Fitting a nanobody to a CYTH domain protein

A tryptophan sits at the end of a strand in our target, a CYTH domain-containing protein from Alphaproteobacteria, with a glutamate before it and a proline after it. The binder is a nanobody that covers this spot and the neighboring strands and loops. All the structures and binding outcomes here are computational estimates, and none has been measured.

Target: MRTGADEAAAPKYAHIERERRWLIDPTRLPPLPADHVLIEDRYLAGTRMRLRRMTDSGGGGVALKLTKKYPADDPLARAIVTAYLDEPEYALLAELPGTAIVKRRYDLVSGDLTYSVDRFEGALAGLILAEIEWPDDRGLRGLPAPPGTIREVSDDPRYQGGSLVAHGIPKED

Starting nanobody: QVQLQESGGGLVQAGGSLRLSCAASGNIRFVKYRGWYRQAPGKEREFVAAIIGPRVIVYADSVKGRFTISRDNAKNTVYLQMNSLKPEDTAVYYCASFRDDYWGQGTQVTVSS

Modelled complex:
């Protein structure tokens, strides 16, 4: 079964990430739990690759990975390839040219659903994005927006990490 | 380190049953929610079933009514009970974390006609 992804053929062995994303008004966001994941991204210059360090706020450990995201005609479905890294591999890759983003990722439970709420720091401070991933297209398109939503930004490339590192927080009209 | 380990695959006749297990070790936050994907030779990997929230389970249409996903939080293990197996269910079955893209090595399921 090849649907949705056939227009920009997925790389062999890629996983299709199906997600939606929303811009969040910080004044309307429900209280977030204290537990979160600190996410430190480095967008490697001249590439579609992102080096990521994830640190559990509760001391549960560190995860290190390199992800390449491929172009897609459907903004809700993107082929990705991920390599898990050990510390020496991460350290070597971290020396490559790139631009950093720091954010904290919280779980926001709304009804039966759990959204990821990313609170950006540093140069992107003030930006809050929520996202949710789903295993199929129809289910994903049927999900409600999370509390605090200003608008959906799933199809707005200015809110992708690569654009955020290059251009900062987009201006809203 | 996060690891996912599948077990329970094997050879079974059409109409038979198998139960797959996916045991997790490491930081449970990154692998709390998990699902099953499968890949037959020469075909793309396809979604089978997932637990993606505290009360949210999703199944592919091709397996609804035949497969059941469940979990045992005390053992950090997710199960896939596969009933009424068909030759087209033959594939390598992979356990994967939902959202964080951790994958097991896969377990072979072969359904003979």
């Amino acid at each position: 079964m090849r649907t949705g992804a056939d227009e920009a053929a997925a790389p062999k062995y890629a996983h299709i990430e199906r997600e939606r994303r929303w811009l969040i008004d910080p004044t309307r966001l429900p209280p977030l739990p204290a537990d979160h994941v600190l996410i430190e991204d480095r967008y490697l210059a001249g590439t579609r690759m992102r080096l990521r360090r994830m640190t559990d706020s509760g001391g549960g450990g560190v995860a290190l990975k390199l992800t390449k995201k491929y172009p897609a005609d459907d903004p809700l479905a993107r082929a990705i390839v991920t390599a898990y890294l050990d510390e020496p591999e991460y350290a070597l890759l971290a020396e490559l040219p790139g631009t950093a983003i720091v954010k904290r990722r919280y779980d926001l439970v709304s009804g039966d659903l759990t959204y990821s709420v990313d609170r950006f720091e540093g140069a992107l401070a003030g930006l809050i994005l929520a996202e949710i991933e789903w295993p199929d297209d129809r289910g994903l398109r049927g999900l409600p927006a999370p509390p605090g939503t200003i608008r959906e930004v799933s199809d707005d490339p200015r809110y992708q990490g690569g654009s955020l590192v290059a251009h900062g927080i987009p201006k809203e009209d | 380190q996060v690891q996912l380990q599948e077990s329970g695959g094997g050879l079974v006749q059409a109409g038979g049953s198998l139960r797959l297990s996916c045991a997790a070790s490491g930081n449970i936050r990154f692998v709390k929610y998990r699902g099953w994907y499968r890949q037959a030779p020469g075909k793309e990997r396809e979604f089978v079933a997932a637990i993606i929230g505290p009360r949210v389970i999703v199944y592919a249409d091709s397996v609804k009514g035949r497969f059941t996903i469940s979990r045992d939080n005390a053992k950090n293990t997710v199960y896939l009970q596969m009933n009424s197996l068909k030759p087209e269910d033959t594939a390598v079955y992979y356990c994967a974390s939902f959202r964080d893209d951790y994958w097991g090595q896969g377990t072979q399921v072969t359904v003979s006609s």

Numbering runs sequentially along each chain and follows no antibody scheme. The nanobody's Ile52, Val56 and Val58 in CDR2 and Phe98 in CDR3 gather around that tryptophan, the target's Trp134. In CDR1, Phe30 rests on the target's Val37, Met54 and Ala63. Each mutant is compared with the parent sequence, meaning the best design so far, and every substitution is in the nanobody.

Carrying Arg99 to Gly and Asp101 to Asn in CDR3, the binder is predicted to bind better than the parent sequence. Arg99 had a salt bridge to the target's Asp107 and a hydrogen bond to Ser116, but sat close to the like-charged Arg105. Glycine gives up all of this and only grazes Glu133. Asn101 keeps the aspartate's hold on the target's Thr82, trades a backbone bond to Tyr84 for packing on His15 and Ile80, and carries no charge. Relief from repulsion may help, though neither substitution can be credited alone. Both are carried forward.

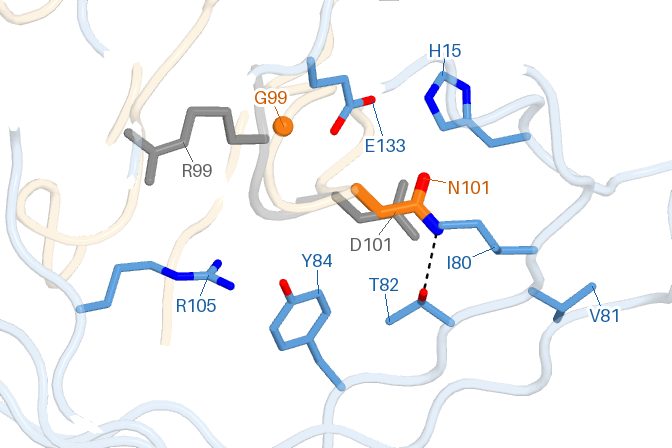
Asp101 to Asn and Arg99 to Gly near the target's His15, Thr82, Arg105 and Glu133, with old side chains gray, new ones orange and target residues blue. These views use one predicted model apiece and draw its polar contacts as dashes; a bond that most other predictions lack is treated as absent in the text.

With Phe30 to Ile, predicted affinity is diminished. In the parent sequence, this CDR1 ring spreads over the target's Val37, Met54, Gly61, Val62 and Ala63, while isoleucine reaches only Met54. Being hydrophobic is apparently not enough on so broad a patch, and Phe30 stays.

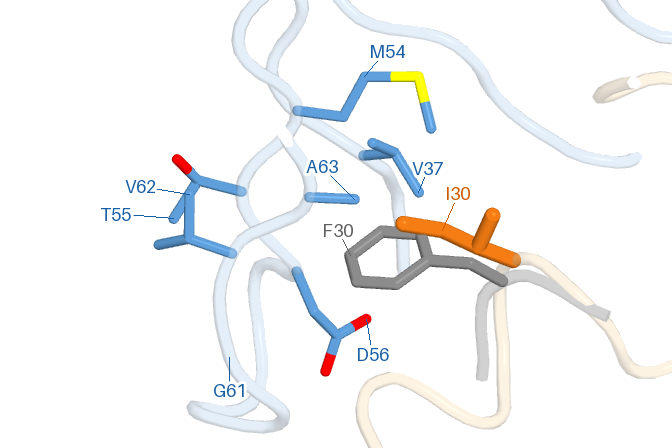
Phe30 to Ile beside the target's Val37, Met54 and Ala63.

Binding affinity following Ile52 to Thr and Asn101 to Phe is computed to be lower. Thr52 still touches the target's Trp134 and Pro135, though with a smaller, more polar side chain. Phe101 packs on His15 and Glu133 and makes a backbone bond to Tyr84, but loses Ile80 and the hydrogen bond to Thr82. Either change could be responsible, and neither is kept.

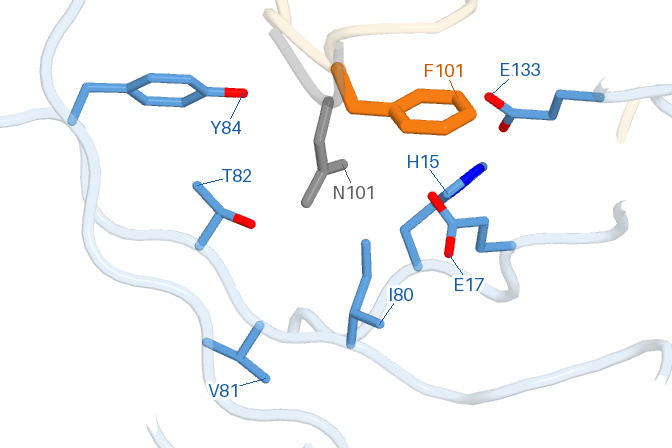
Asn101 to Phe near the target's His15, Thr82 and Glu133.

Against the parent sequence, Asn101 to Gly likely loses on binding. Only a backbone hydrogen bond to the target's Tyr84 is left in place of the contacts with His15, Ile80 and Thr82. As this substitution comes alone, it suggests that the asparagine side chain does useful work.

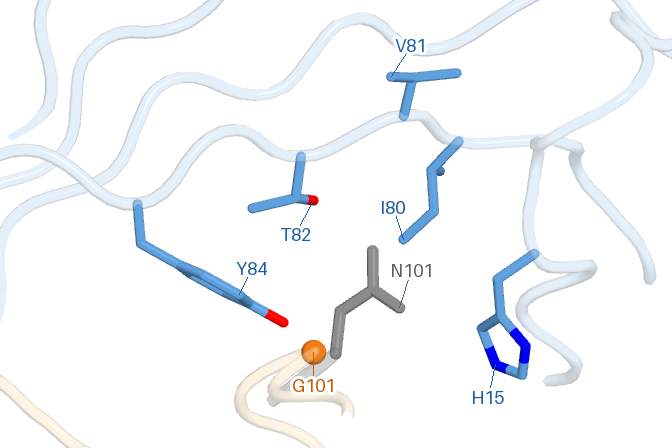
Asn101 to Gly beside the target's His15, Ile80, Thr82 and Tyr84.

Phe30 to His yields a binder expected to grip the target far less firmly. Histidine keeps the target's Val37 and finds a hydrogen bond to Asp56, but leaves Met54 and the stretch from Gly61 to Ala63. The nanobody's Phe98 also slips off Trp134. A polar ring seems a poor replacement on this largely nonpolar surface, even with a new bond.

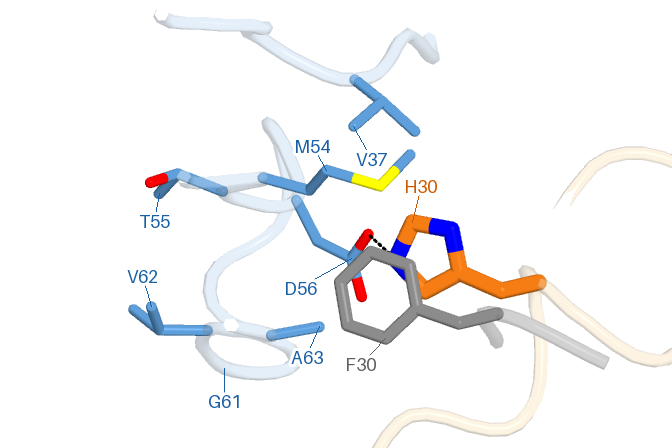
Phe30 to His near the target's Val37, Met54 and Asp56.

With Asn101 to Thr, modelled binding deteriorates. Threonine can form hydrogen bonds, yet here it only brushes the target's Ile80 and Tyr84 and makes none to Thr82. Its short, branched side chain probably cannot put a polar group where asparagine does, so Asn101 remains.

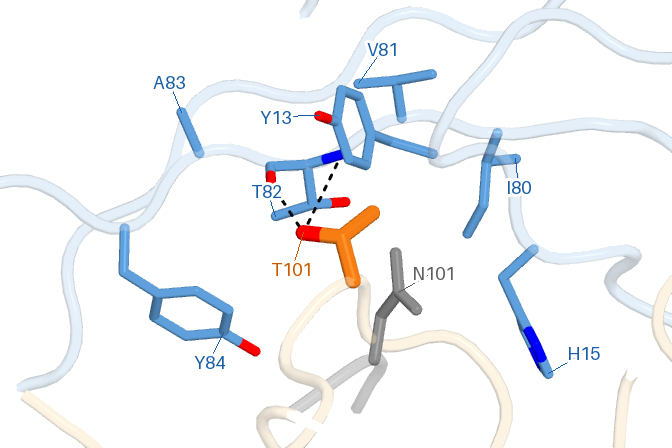
Asn101 to Thr beside the target's Ile80, Thr82 and Tyr84.

Carrying Asn27 to Ile in CDR1 and Arg55 to Leu in CDR2, the binder is predicted to be impaired. Ile27 packs on the target's Gly60, Gly61 and Val62, which asparagine hardly reached, but the nanobody's Phe30 loses touch with Gly61 and Val62. Leu55 still lies against the target's Asp112 without arginine's salt bridge. The lost charge pair is a plausible cost, though the pairing leaves this open. The parent sequence stands.

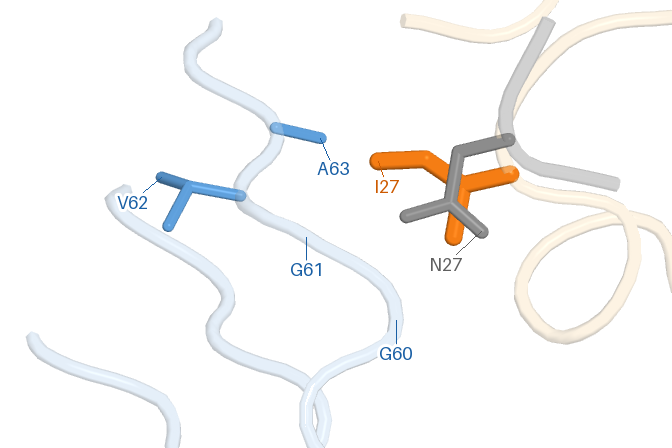
Asn27 to Ile beside the target's Gly60, Gly61 and Val62.

For Arg29 to Asp, computed affinity is greatly diminished. In the parent sequence, this CDR1 arginine packs on the target's Asp56 and forms a salt bridge with it. The mutant has no reliable modelled pose, so its contacts cannot be read, but placing one carboxylate near another would be expected to repel.

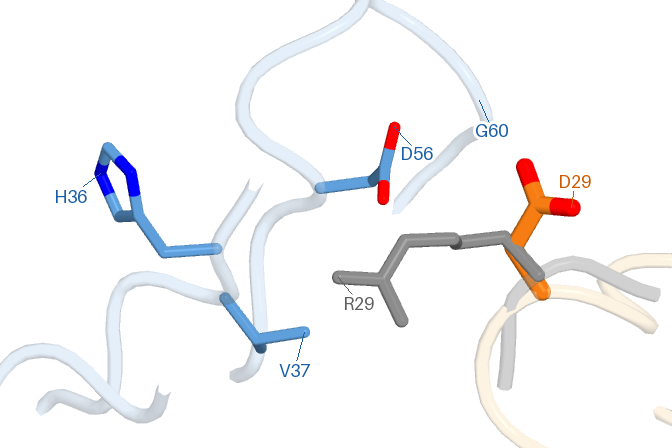
Arg29 to Asp near the target's His36, Val37 and Asp56.

Predicted affinity following Phe98 to Glu and Gly99 to Leu turns out far lower, again without a trustworthy pose. Phe98 had covered the target's Glu133, Trp134 and Pro135, and Gly99 lay just beside Glu133. Glutamate would bring a negative charge to a partly hydrophobic, already acidic spot, and leucine may crowd it. Their effects cannot be separated, and both are dropped.

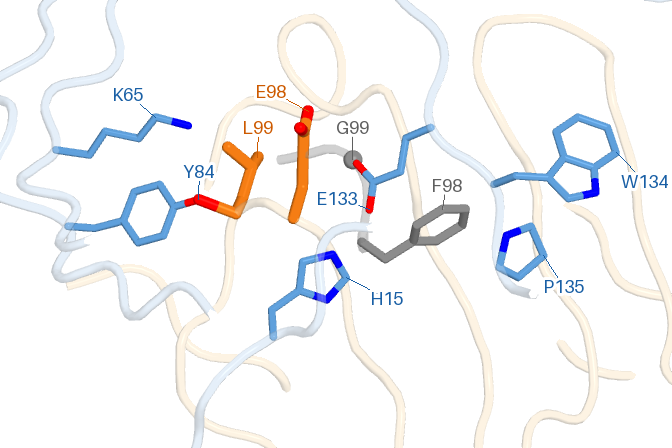
Phe98 to Glu and Gly99 to Leu near the target's Glu133, Trp134 and Pro135.

Against the parent sequence, Asp100 to Tyr likely wins on binding. The CDR3 aspartate offered only a backbone hydrogen bond to the target's Tyr84, whereas tyrosine packs on Met54. CDR1 adjusts too: Asn27 gains a hydrogen bond to the target's Asp56, while Arg29 stops packing there and Phe30 leaves Gly61 and Val62. An aromatic ring against methionine is a favorable pairing and may explain the gain. Tyr100 joins the parent sequence.

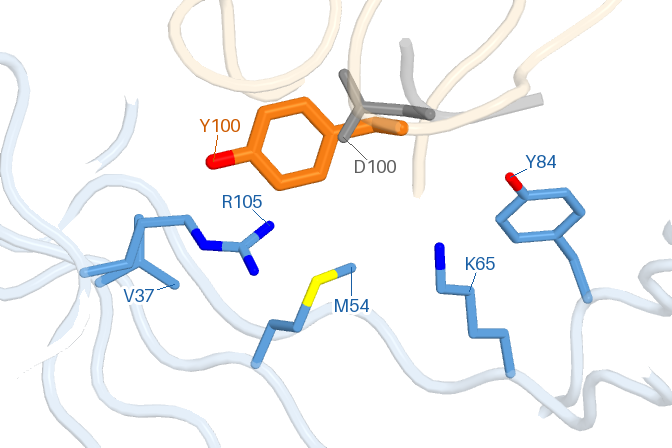
Asp100 to Tyr near the target's Val37, Met54 and Lys65.

Lys32 to Arg with Arg55 to Leu yields a binder modelled to grip less firmly. Lys32 in CDR1 had a salt bridge to the target's Asp107, and Arg55 had one to Asp112. Both replacements make only glancing contact with these aspartates. Losing the charge pairs probably outweighs the renewed packing of the nanobody's Phe98 on Trp134, and neither substitution is kept.

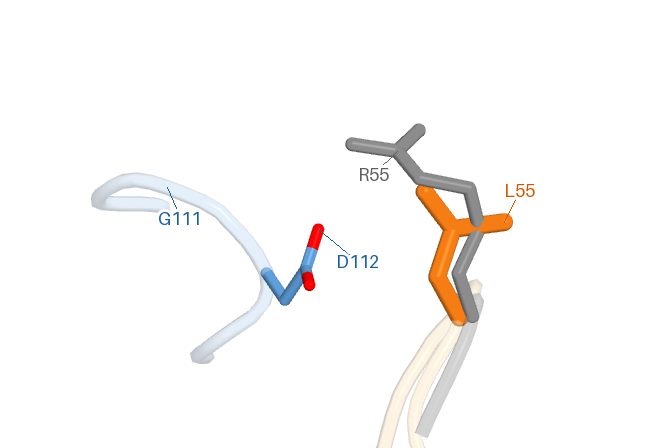
Arg55 to Leu beside the target's Gly111 and Asp112.

With Tyr33 to Lys in CDR1, predicted binding improves. The tyrosine scarcely met the target's Thr114, while lysine forms a hydrogen bond to its backbone. A long, flexible side chain tipped with a donor seems to suit this spot better than a ring, even though the nanobody's Gln1 and Arg29 lose contacts with the target's Leu85 and Asp35. Lys33 is carried forward.

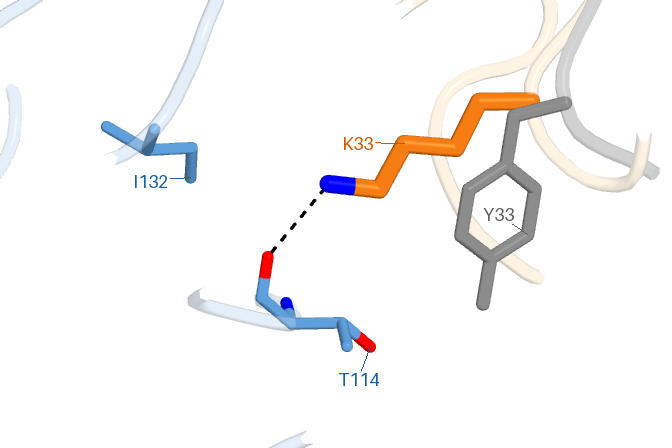
Tyr33 to Lys beside the target's Thr114 and Ile132.

Carrying Gly99 to Tyr and Asn101 to Pro, the binder is expected to be severely impaired, and no dependable pose emerges. In the current parent sequence, Gly99 makes a backbone hydrogen bond to the target's Glu133, and Asn101 bonds to Thr82 and, through its backbone, to Tyr84. Tyrosine may not fit where glycine sits, and proline stiffens the loop and has no hydrogen bond donor. Either could disrupt CDR3, and both are discarded.

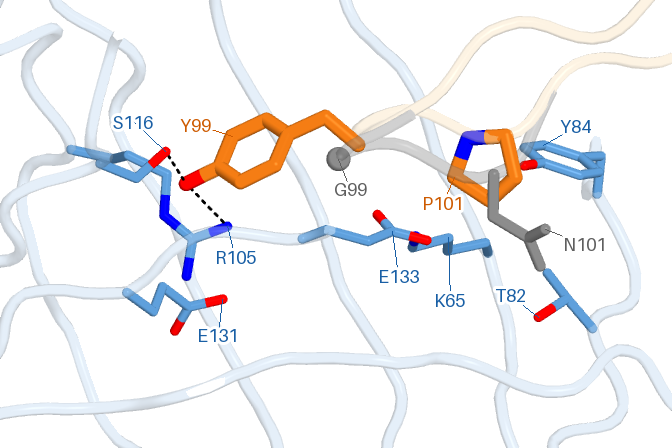
Gly99 to Tyr and Asn101 to Pro near the target's Thr82, Tyr84 and Glu133.

For Asn27 to Leu with Tyr100 to Ile, predicted affinity is sharply diminished, and the pose is too uncertain to interpret. Asn27 had hydrogen bonds to the target's Asp56 and the backbone of Gly60, which a leucine side chain cannot make. Tyr100 had its ring on Met54 and a backbone bond to Lys65, and branched isoleucine may reproduce that fit poorly. The blame cannot be divided, and the parent sequence is unchanged.

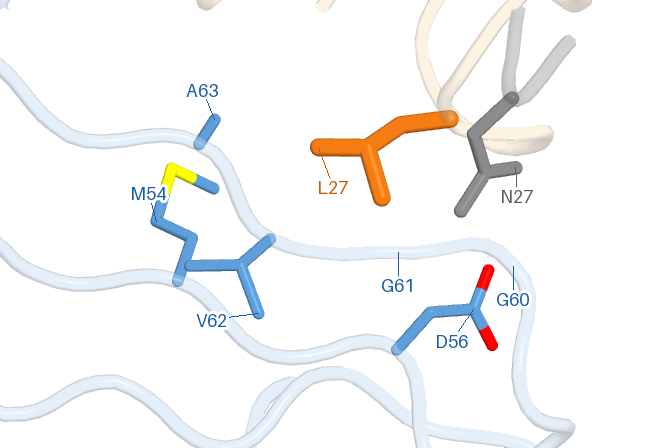
Asn27 to Leu near the target's Asp56 and Gly60.

Binding affinity following Lys32 to Arg and Tyr100 to Asn is computed to be lower. This time Arg32 preserves the salt bridge to the target's Asp107. Asn100 gives up Met54 and Lys65 for a backbone bond to Tyr84, much like the earlier aspartate. That points to the missing ring as the likelier cause, although the arginine is never tested alone. Neither is kept.

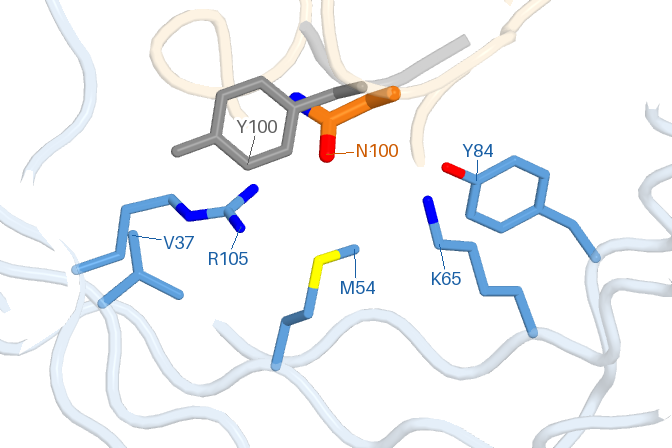
Tyr100 to Asn near the target's Met54, Lys65 and Tyr84.

The best design overall is therefore the one carrying Tyr33 to Lys, Arg99 to Gly, Asp100 to Tyr and Asn101 in place of Asp. It is predicted to bind far better than the starting nanobody, with a confidently modelled interface.

Final nanobody: QVQLQESGGGLVQAGGSLRLSCAASGNIRFVKKRGWYRQAPGKEREFVAAIIGPRVIVYADSVKGRFTISRDNAKNTVYLQMNSLKPEDTAVYYCASFGYNYWGQGTQVTVSS

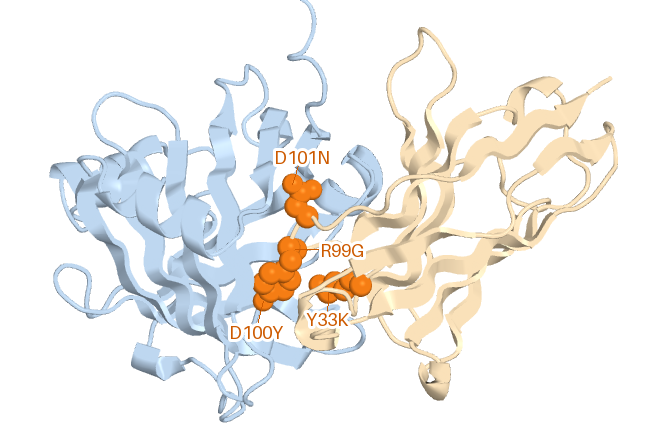
The whole final complex, with the target pale blue, the nanobody pale orange and side chains that differ from the start as orange spheres.

The predictions favor hydrophobic cover for the target's Trp134 and Pro135, supplied here by the nanobody's Ile52, Val58 and Phe98, with Val56 and Phe47 alongside. They also favor aromatic rings on the target's Val37 and Met54, from Phe30 and Tyr100. Around these patches, the binder does best with asparagine at 101 to reach the target's Thr82 and lysine at 33 to reach the backbone of Thr114. With less certainty, since these positions change only in pairs, the predictions favor glycine at 99, asparagine at 27, and Lys32 and Arg55 facing the target's Asp107 and Asp112.

The clearest things to avoid are an acid in place of the binder's Arg29, a smaller or more polar residue at 30, and a residue at 101 that misses Thr82. Bulk at 99, a charge at 98 and loss of the ring at 100 are also suspect, though each appears only alongside another substitution.